The antibody Fv reviewed here covers a surface made of the target's N-terminal stretch, an acidic loop leading into a helix with exposed leucines, and part of the C-terminal tail. The target is a DUF768 domain-containing protein from an unclassified Methylobacterium, and the sequence may represent a single domain of it.

Target sequence: MAENPSNFVRDWISANVQTDPDQGGDIEARVAEIAEHLTAASREAEIPQDDPELAPDLLRDLIHAAIQPPTHPNHGRSE

Starting Fv: VH: EVQLVESGAEVKKPGSSVKVSCMASGGSLSRYIISWVRQAPGQGLEWMGGISRVDDTLNYAQKFQGRVTITADASTSTVYMELSSLRSEDTAVYYCARTVELYTSGGPKIIILVWGQGTTVTVSS VL: QSALTQPASLSGSPGQSITISCSGSSSDIGDGNFFSWYQQHPGKAPKLIIYDVSKRLSGVSDRLSGSKSGTTASLTISGLQAEDEADYYCSSNADSGNVVFGGGTKLTVL

Backbone model:
């Protein structure tokens, strides 16, 4: 497993989170559940647990964006 | 926590260039988004630009457009910031920083998550 | 001149609460809904303490809280302690994906 926290988080989300732009009113509960799974996976992969990218709110925000990416490209960079 | 390590202090003459390096402890910057921020003595923070290690996309602050170049060397896992045509007001501490982009309905939002120790660049005759 | 205006300095006594303001205009800071706060102790690199207005990073004391009203963000520090003496910078994003910083606030604990 890569020890790079950003690679781990991005790769895990890519592999485990499906885009669902029509996700309804339970999205926050689903995001929280997925974030718990990501946190557990990071521990099993021995990612340093004090890394700021593993902060619970940030993981949830990243997962939320993966489920419901923006529908209109902005004038800035793309991911 | 993965730390960022920058190259050592530089003393430069006006009109020259400086190139500061940034490397992650543990050896890899792969897929990090790296920003550069400077701070003149006694002054505030000033964002200069950044490179995405995911797709090598570059973004520069307008103030530095034309003078700053940010590059990456995959073989050494190092990101560089080069500032040309140096002036005395470029005397500052130069930070590299690991960033995260969050895509929102209002566009990409930048979070500057982990900062290097800073590189002091002094420009004097 | 900064697109985000902060008071240059503030002071407070131990145990008090203090609030640092960060004001911008919507034309200068994109949609004006995303603010972050950085703490910088003397001789040290800045440290991200709060992002997205109010979300604290791990290890950041709950004495530090963030809020906003319109395009003005606020950082409140309750139960002021000597370790809170530092420079504080707010930030937001421009439409181009650039980061803009406030001018910074030097907080002194007396």
């Amino acid at each position: 497993m890569a020890e790079n926290p950003s690679n781990f988080v991005r790769d895990w989300i890519s592999a485990n989170v499906q885009t669902d732009p029509d996700q309804g009113g339970d999205i926050e509960a689903r995001v929280a559940e997925i974030a718990e799974h990501l946190t557990a996976a990071s521990r099993e992969a021995e990612i340093p647990q004090d890394d700021p990218e593993l902060a619970p709110d940030l993981l949830r925000d990243l997962i939320h964006a993966a489920i419901q990416p923006p529908t209109h490209p902005n004038h800035g960079r793309s991911e | 926590e993965v730390q960022l390590v920058e190259s050592g202090a530089e003393v430069k003459k006006p009109g020259s260039s400086v190139k500061v390096s940034c490397m992650a402890s543990g050896g890899s910057l792969s897929r990090y988004i790296i920003s550069w921020v400077r701070q003149a003595p006694g002054q505030g923070l000033e964002w200069m630009g950044g490179i995405s290690r995911v797709d090598d996309t570059l973004n520069y602050a307008q103030k530095f457009q034309g003078r700053v170049t940010i590059t990456a060397d995959a073989s050494t896992s190092t990101v560089y910031m080069e500032l040309s045509s140096l002036r005395s007001e470029d005397t500052a501490v130069y930070y590299c920083a690991r960033t995260v982009e969050l895509y929102t309905s209002g566009g990409p939002k930048i979070i500057i998550l982990v900062w290097g120790q800073g590189t002091t660049v002094t420009v004097s005759s | 001149q900064s697109a985000l205006t902060q008071p240059a300095s503030l002071s407070g006594s131990p145990g008090q609460s203090i609030t640092i303001s960060c004001s911008g205009s919507s034309s200068d800071i994109g949609d004006g809904n995303f603010f972050s706060w950085y703490q910088q102790h003397p001789g040290k690199a800045p440290k991200l303490i709060i992002y997205d207005v109010s979300k604290r990073l791990s290890g950041v004391s709950d004495r530090l809280s963030g809020s906003k009203s319109g395009t003005t963000a606020s950082l409140t520090i309750s139960g002021l302690q000597a370790e809170d003496e530092a420079d504080y910078y707010c930030s937001s994003n421009a439409d181009s994906g650039n980061v803009v910083f406030g001018g910074g606030t030097k907080l002194t604990v007396l």

All structures here are computer models, and every effect on binding is predicted from them rather than measured. Binder residues are marked HC (heavy chain) or LC (light chain) and numbered sequentially along each chain; unmarked residues belong to the target. Each design is built on, and compared with, the best so far, called the working design.

## Design 1: HC Tyr32 to His

Mutating HC Tyr32 to His in CDR-H1 is predicted to be deleterious. The tyrosine hydrogen-bonds to Asn4 and rests against Asn4 and Ser6, near the target's N-terminus. The histidine keeps no lasting contact, and the Fv docks differently. The smaller ring may be unable to span the same gap.

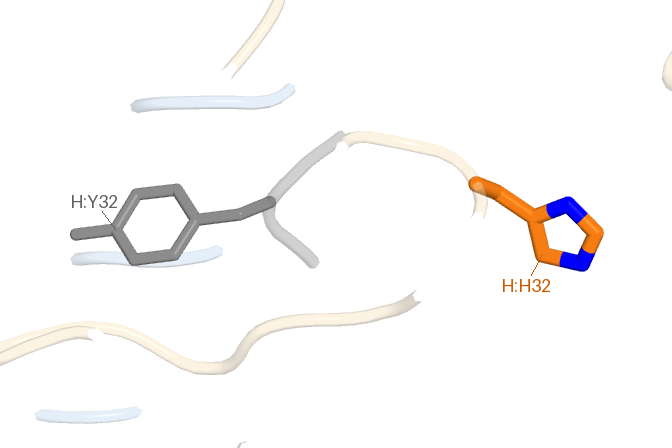
HC Tyr32 to His, with the old binder laid onto the new pose, the old side chain in gray and the new in orange; target residues, blue in the close-ups, are too distant to be drawn here. Each close-up shows one of several predicted models, with close polar atoms joined by dashes; the text goes by what most predictions agree on, which may be fewer bonds.

## Design 2: LC Leu57 to Ala

LC Leu57 to Ala, in CDR-L2, comes out behind in the prediction. The leucine lies against Pro52, a nonpolar spot among the target's acidic residues, and alanine falls short of it. Losing that hydrophobic contact is the likely cost. HC Glu1 also ends up near the like-charged Asp50.

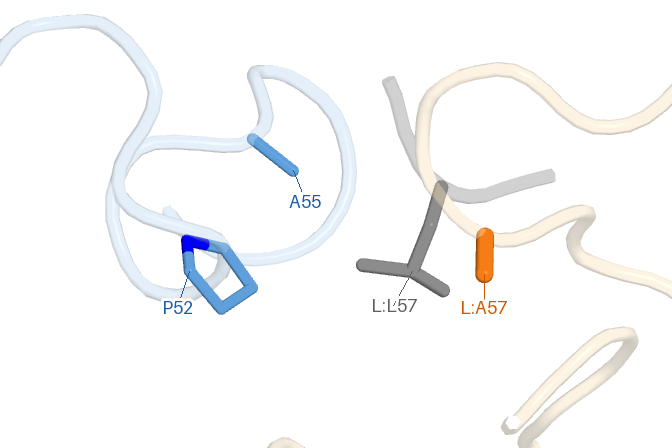
LC Leu57 to Ala, shown with target Pro52 and Ala55.

## Design 3: LC Lys55 to Val

With LC Lys55 changed to Val, also in CDR-L2, predicted affinity falls sharply. The lysine lies along Asp57 and forms a salt bridge with Asp61. The valine variant cannot be placed reliably on the target, so its contacts are unknown. A short, uncharged side chain would give up the bridge and might leave the repulsion between LC Asp52 and Asp61 uncompensated.

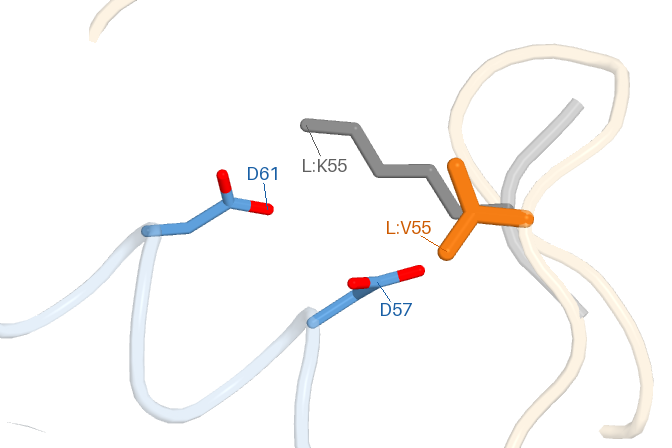
LC Lys55 to Val, shown with target Asp57 and Asp61.

## Design 4: HC Arg98 to Leu

HC Arg98 to Leu, at the base of CDR-H3, brings a large predicted loss. The arginine forms salt bridges with Asp51 and Glu53, which leucine cannot do, and the model finds no dependable binding arrangement for the variant. This acidic patch appears to need a positive partner.

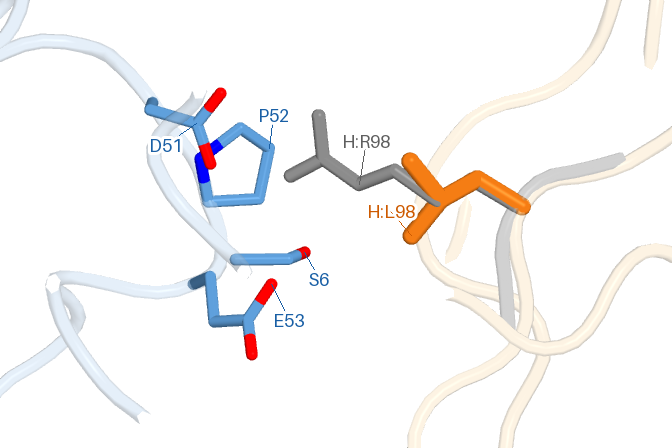
HC Arg98 to Leu, with the variant laid onto the earlier pose beside target Ser6, Asp51, Pro52 and Glu53.

## Design 5: HC Ser52 to Asp

Replacing HC Ser52 with Asp in CDR-H2 is predicted to be beneficial. The serine only grazes Arg77, whereas the aspartate forms a salt bridge with Arg10. An acid suits this basic edge of the site, and the new pairing plausibly explains the gain.

Other contacts adjust too. HC Val100 meets Leu62, HC Glu1 meets Asp51, HC Tyr32 trades Asn4 for Asn7, and HC Val2 leaves Pro5. This becomes the working design, and HC Asp52 is carried forward.

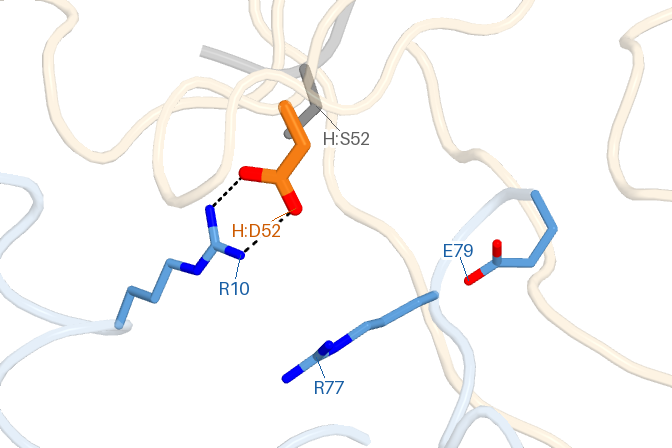
HC Ser52 to Asp, shown with target Arg10, Arg77 and Glu79.

## Design 6: HC Ile110 to Leu

HC Ile110 to Leu, in CDR-H3, is predicted to be neutral. Neither isomer holds a contact with the target in this pose, so the swap has little to act on. New contacts from HC Ser30 to Ser6 and from HC Pro108 to His75 bring no net benefit, and the working design keeps isoleucine.

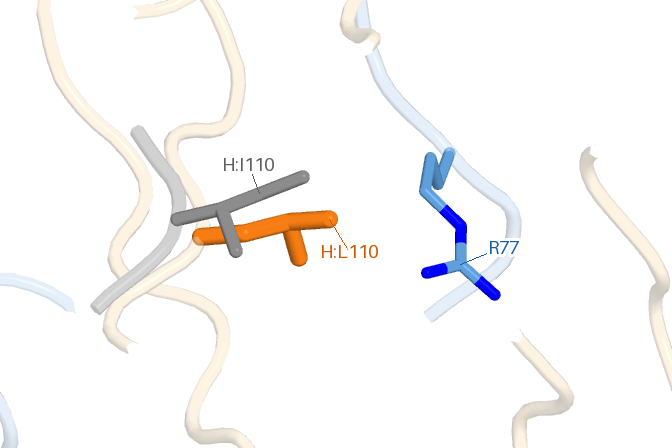
HC Ile110 to Leu, shown with target Arg77.

## Design 7: HC Tyr32 to His

HC Tyr32 to His, now alongside HC Asp52, comes out far behind in the prediction. The tyrosine rests against Asn7; the histidine touches Ser6 and Asn7 and hydrogen-bonds to the latter. Locally, that does not account for the drop. Elsewhere, HC Leu102 exchanges Asp61 for Leu58, while HC Val100 loses Leu62 and HC Glu1 loses Asp51. The tyrosine may help set how the rest of the heavy chain sits.

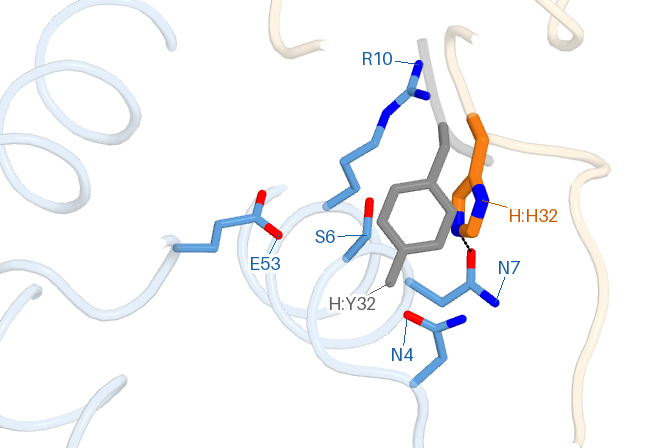
HC Tyr32 to His, shown with target Asn4, Ser6, Asn7, Arg10 and Glu53.

## Design 8: HC Arg31 to Glu

Reversing a CDR-H1 charge with HC Arg31 to Glu causes a large predicted loss. The arginine touches Asn7, forms a salt bridge with Asp11 and makes a backbone-mediated hydrogen bond with Arg10, despite sitting close to that residue's positive charge. Glutamate inverts the arrangement, pairing with Arg10 but facing Asp11.

The Fv moves, and HC Asp52 loses its own bridge to Arg10. The new acid seems to take over a partner that was already served while abandoning Asp11.

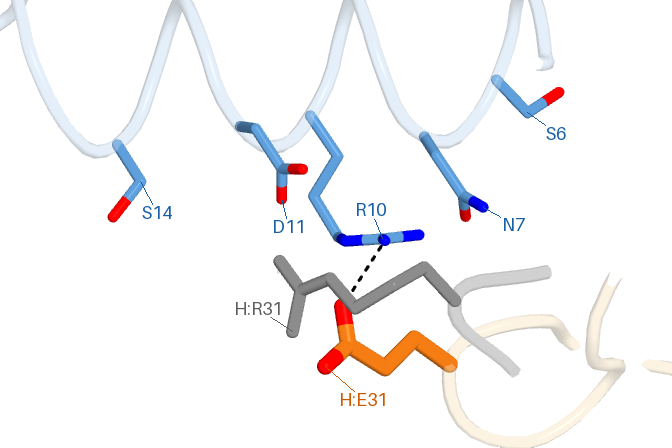
HC Arg31 to Glu, shown with target Ser6, Asn7, Arg10, Asp11 and Ser14.

## Design 9: HC Val54 to Ser

Predicted affinity falls when HC Val54 in CDR-H2 becomes Ser. The valine leans on Arg10, whose long side chain offers nonpolar surface as well as charge, and the serine has no persistent contact. HC Arg31 now touches Arg10, but the bridge from HC Asp52 disappears, as does the contact of HC Val100 with Glu53. The valine may help hold Arg10 where the aspartate can reach it.

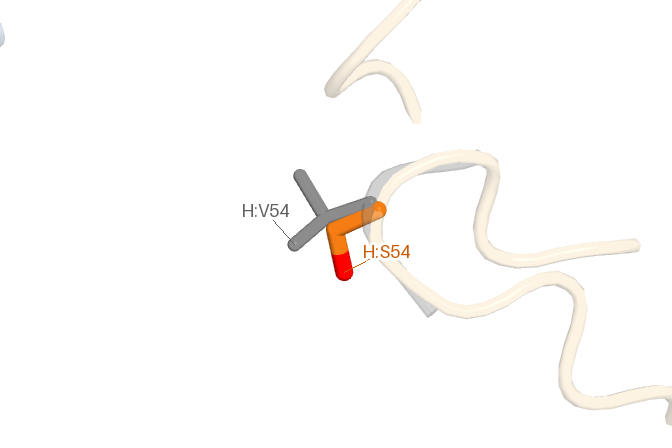
HC Val54 to Ser, with the old binder laid onto the new pose and no target residue near enough to draw.

## Design 10: HC Ile111 to Ala

HC Ile111 to Ala, in CDR-H3, is predicted to be strongly deleterious. The isoleucine only brushes Leu58 and the alanine stays clear of the target, too small a difference to explain the result directly. However, the Fv repositions, losing the contacts of HC Val54 with Arg10 and HC Val100 with Glu53 as HC Tyr32 gains hydrogen bonds to Asn7. The isoleucine's bulk may support the shape of the long loop.

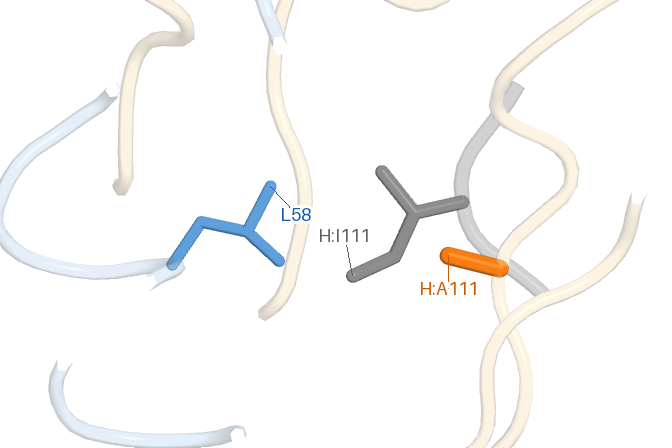
HC Ile111 to Ala, shown with target Leu58.

## Design 11: HC Tyr32 to Arg

Changing HC Tyr32 to Arg puts the design far behind in the prediction. Where tyrosine rests on Asn7, arginine hydrogen-bonds to it and lies against the like-charged Arg10, and the Fv adopts another binding orientation. Repulsion could contribute, but histidine also loses ground here. The more general inference is that tyrosine's large, uncharged ring fits in a way that an added hydrogen bond cannot replace.

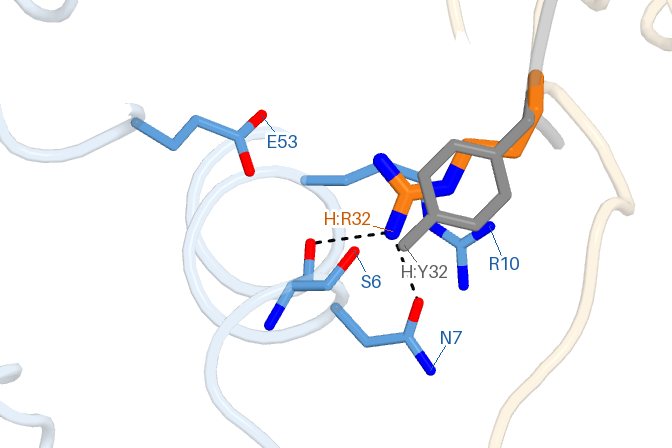
HC Tyr32 to Arg, with the old binder laid onto the new pose beside target Ser6, Asn7, Arg10 and Glu53.

## Design 12: HC Arg98 to Ile

With HC Arg98 mutated to Ile, predicted affinity drops steeply. The salt bridges to Asp51 and Glu53 vanish, and isoleucine offers no contact in return. The Fv slips, also separating HC Arg31 from Asp11 and breaking its hydrogen bond with Arg10. Together with the leucine variant, this suggests that the arginine's charge and reach anchor the wider interface.

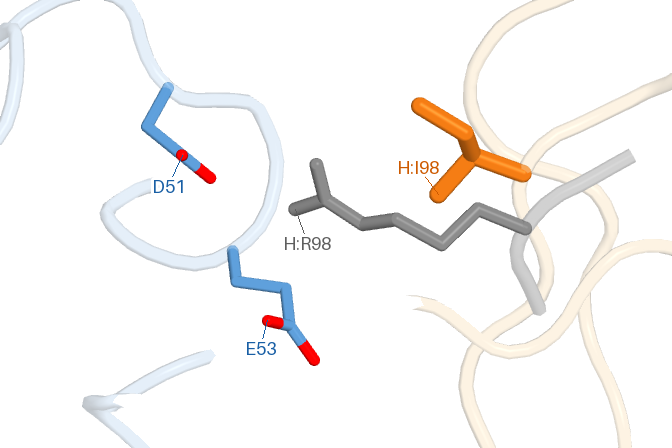
HC Arg98 to Ile, shown with target Asp51 and Glu53.

## Design 13: HC Gly27 to Glu

HC Gly27 to Glu, in CDR-H1, gives a predicted loss. The glycine skims Pro5, and the glutamate skims Asn4 without finding a charged partner. HC Glu1 also leaves Asp51. These small changes explain little; the loop may prefer glycine's flexibility, or an extra acid may be unwelcome on a largely acidic target.

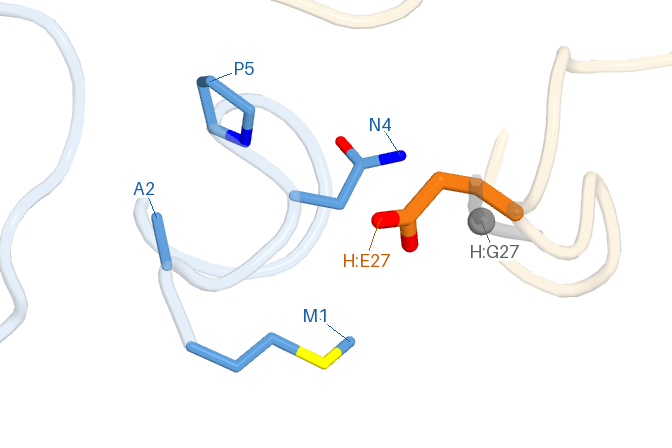
HC Gly27 to Glu, shown with target Met1, Ala2, Asn4 and Pro5.

## Design 14: HC Glu101 to Arg

Swapping HC Glu101 for Arg in CDR-H3 is predicted to be highly deleterious. In the working design the glutamate has only glancing contact with Leu62 and Ser78, although in the starting model it forms a salt bridge with Arg77. The arginine engages nothing consistently, and the Fv is displaced. A positive charge probably sits badly near Arg77, though the contacts show no direct repulsion.

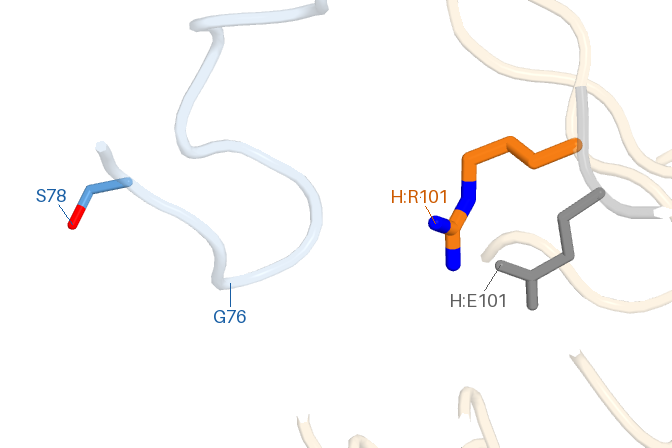
HC Glu101 to Arg, shown with target Gly76 and Ser78.

## Design 15: HC Asp55 to Glu

Lengthening HC Asp55 to Glu in CDR-H2 leaves predicted affinity essentially unchanged. The aspartate stands off the target, and the glutamate just reaches Arg10 without forming a salt bridge. HC Glu101 regains its bridge to Arg77, to no overall advantage. This peripheral position seems to accept either acid, and the mutation is not kept.

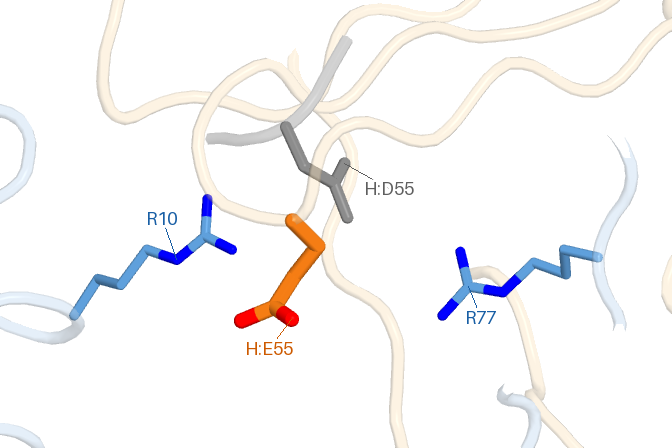
HC Asp55 to Glu, shown with target Arg10 and Arg77.

## Design 16: HC Gly26 to Thr

HC Gly26 to Thr, at the start of CDR-H1, comes out level in the prediction. The glycine's contact with Pro5 is marginal, and threonine makes none that lasts. There appears to be room for a side chain but nothing for it to engage, so the working design stays as it is.

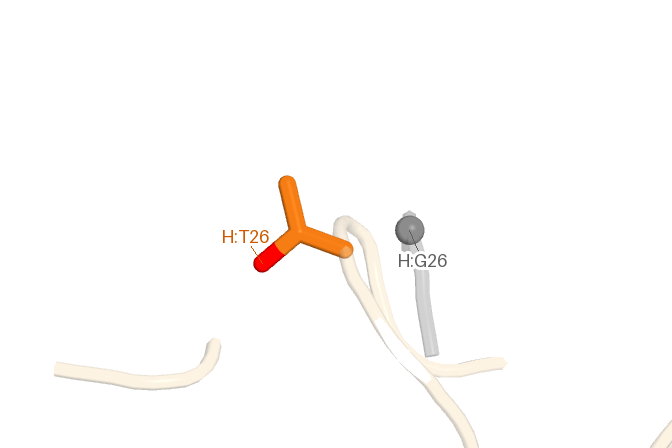
HC Gly26 to Thr, with no target residue near enough to draw.

## Design 17: HC Pro108 to Trp

Mutating HC Pro108 to Trp in CDR-H3 yields a predicted gain. The proline has no regular contact with the target, while the tryptophan lies across Ala65, Gln68 and Pro73, where the helix gives way to the tail. Its broad ring probably helps by covering surface that proline leaves open, although removing proline may also relax the loop.

The Fv settles into an adjusted position. HC Glu1 gains a backbone hydrogen bond with Asp51 and approaches the like-charged Glu53, while HC Arg31 loses its hydrogen bond with Arg10 and HC Tyr32 no longer rests against Asn7. The variant becomes the working design, carrying both HC Asp52 and HC Trp108.

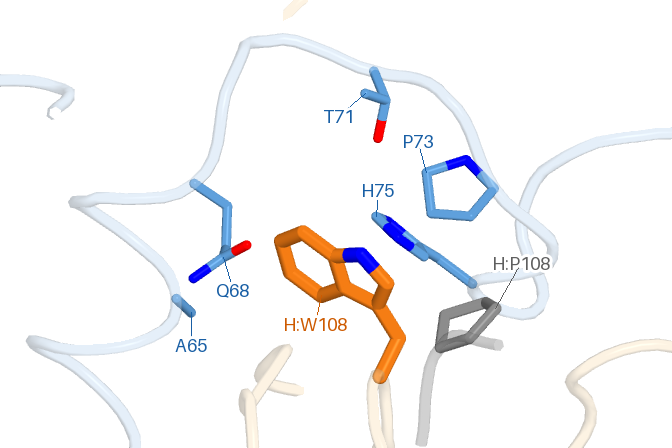
HC Pro108 to Trp, with the old binder laid onto the new pose beside target Ala65, Gln68, Thr71, Pro73 and His75.

## Design 18: HC Ile110 to Leu

HC Ile110 to Leu, this time with HC Trp108 present, comes out behind in the prediction. The isoleucine now touches His75, and so does the leucine, so the local contact does not explain the loss. HC Arg31 recovers its hydrogen bond with Arg10, but HC Val2 loses a backbone hydrogen bond with Ser6 and HC Glu1 moves off Glu53. The same swap is neutral in design 6, which suggests that branching matters once this position meets the target.

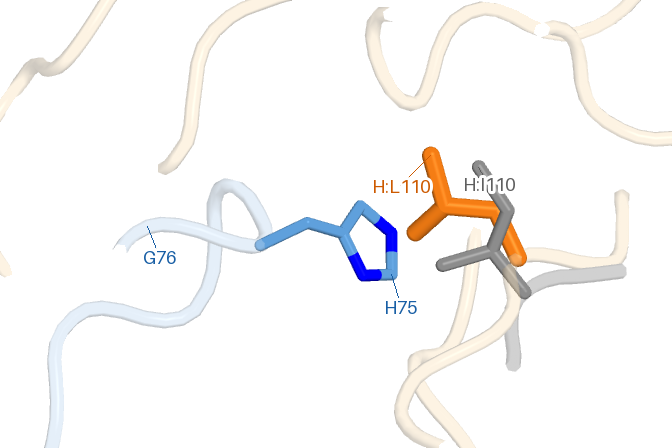
HC Ile110 to Leu, shown with target His75 and Gly76.

## The resulting Fv

The best overall is design 17, which combines HC Ser52 to Asp with HC Pro108 to Trp. It comes out far ahead of the starting Fv in the prediction, with a confidently modelled interface.

Final Fv: VH: EVQLVESGAEVKKPGSSVKVSCMASGGSLSRYIISWVRQAPGQGLEWMGGIDRVDDTLNYAQKFQGRVTITADASTSTVYMELSSLRSEDTAVYYCARTVELYTSGGWKIIILVWGQGTTVTVSS VL: QSALTQPASLSGSPGQSITISCSGSSSDIGDGNFFSWYQQHPGKAPKLIIYDVSKRLSGVSDRLSGSKSGTTASLTISGLQAEDEADYYCSSNADSGNVVFGGGTKLTVL

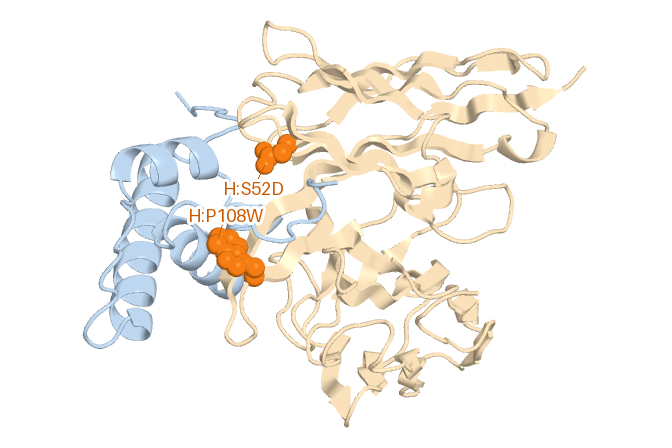
The whole final complex, with the target in pale blue, the binder in pale orange and the side chains that differ from the start as orange spheres.

## What this target wants

The predictions favor charges matched to each part of the site. The acidic residues call for long, positive side chains: HC Arg98 at Glu53, LC Lys55 at Asp61 and HC Arg31 at Asp11. The basic spots suit acids, with HC Glu101 facing Arg77 and HC Asp52 introduced opposite Arg10. The HC Asp52 salt bridge and the HC Val54 contact with Arg10 are absent from the final model, so their roles there are less certain.

Between the charges, the models favor substantial nonpolar side chains. LC Leu57 covers Pro52, and HC Trp108 covers Ala65, Gln68 and Pro73. HC Val100, HC Leu102, HC Tyr103, HC Leu113 and LC Tyr51 line the helical region from Glu53 to Ala65, though none is tested by mutation. Tyrosine is preferred at HC 32, and isoleucine at HC 111 and, alongside the tryptophan, at HC 110.

The predictions argue against removing or reversing the paired charges, shrinking the hydrophobic residues, or putting an acid at HC 27. The substitutions tried at HC 26 and HC 55 make little difference. A new hydrogen bond or salt bridge is expected to help only if the rest of the interface holds, and a mutation that is neutral in one pose needs rechecking when the pose changes.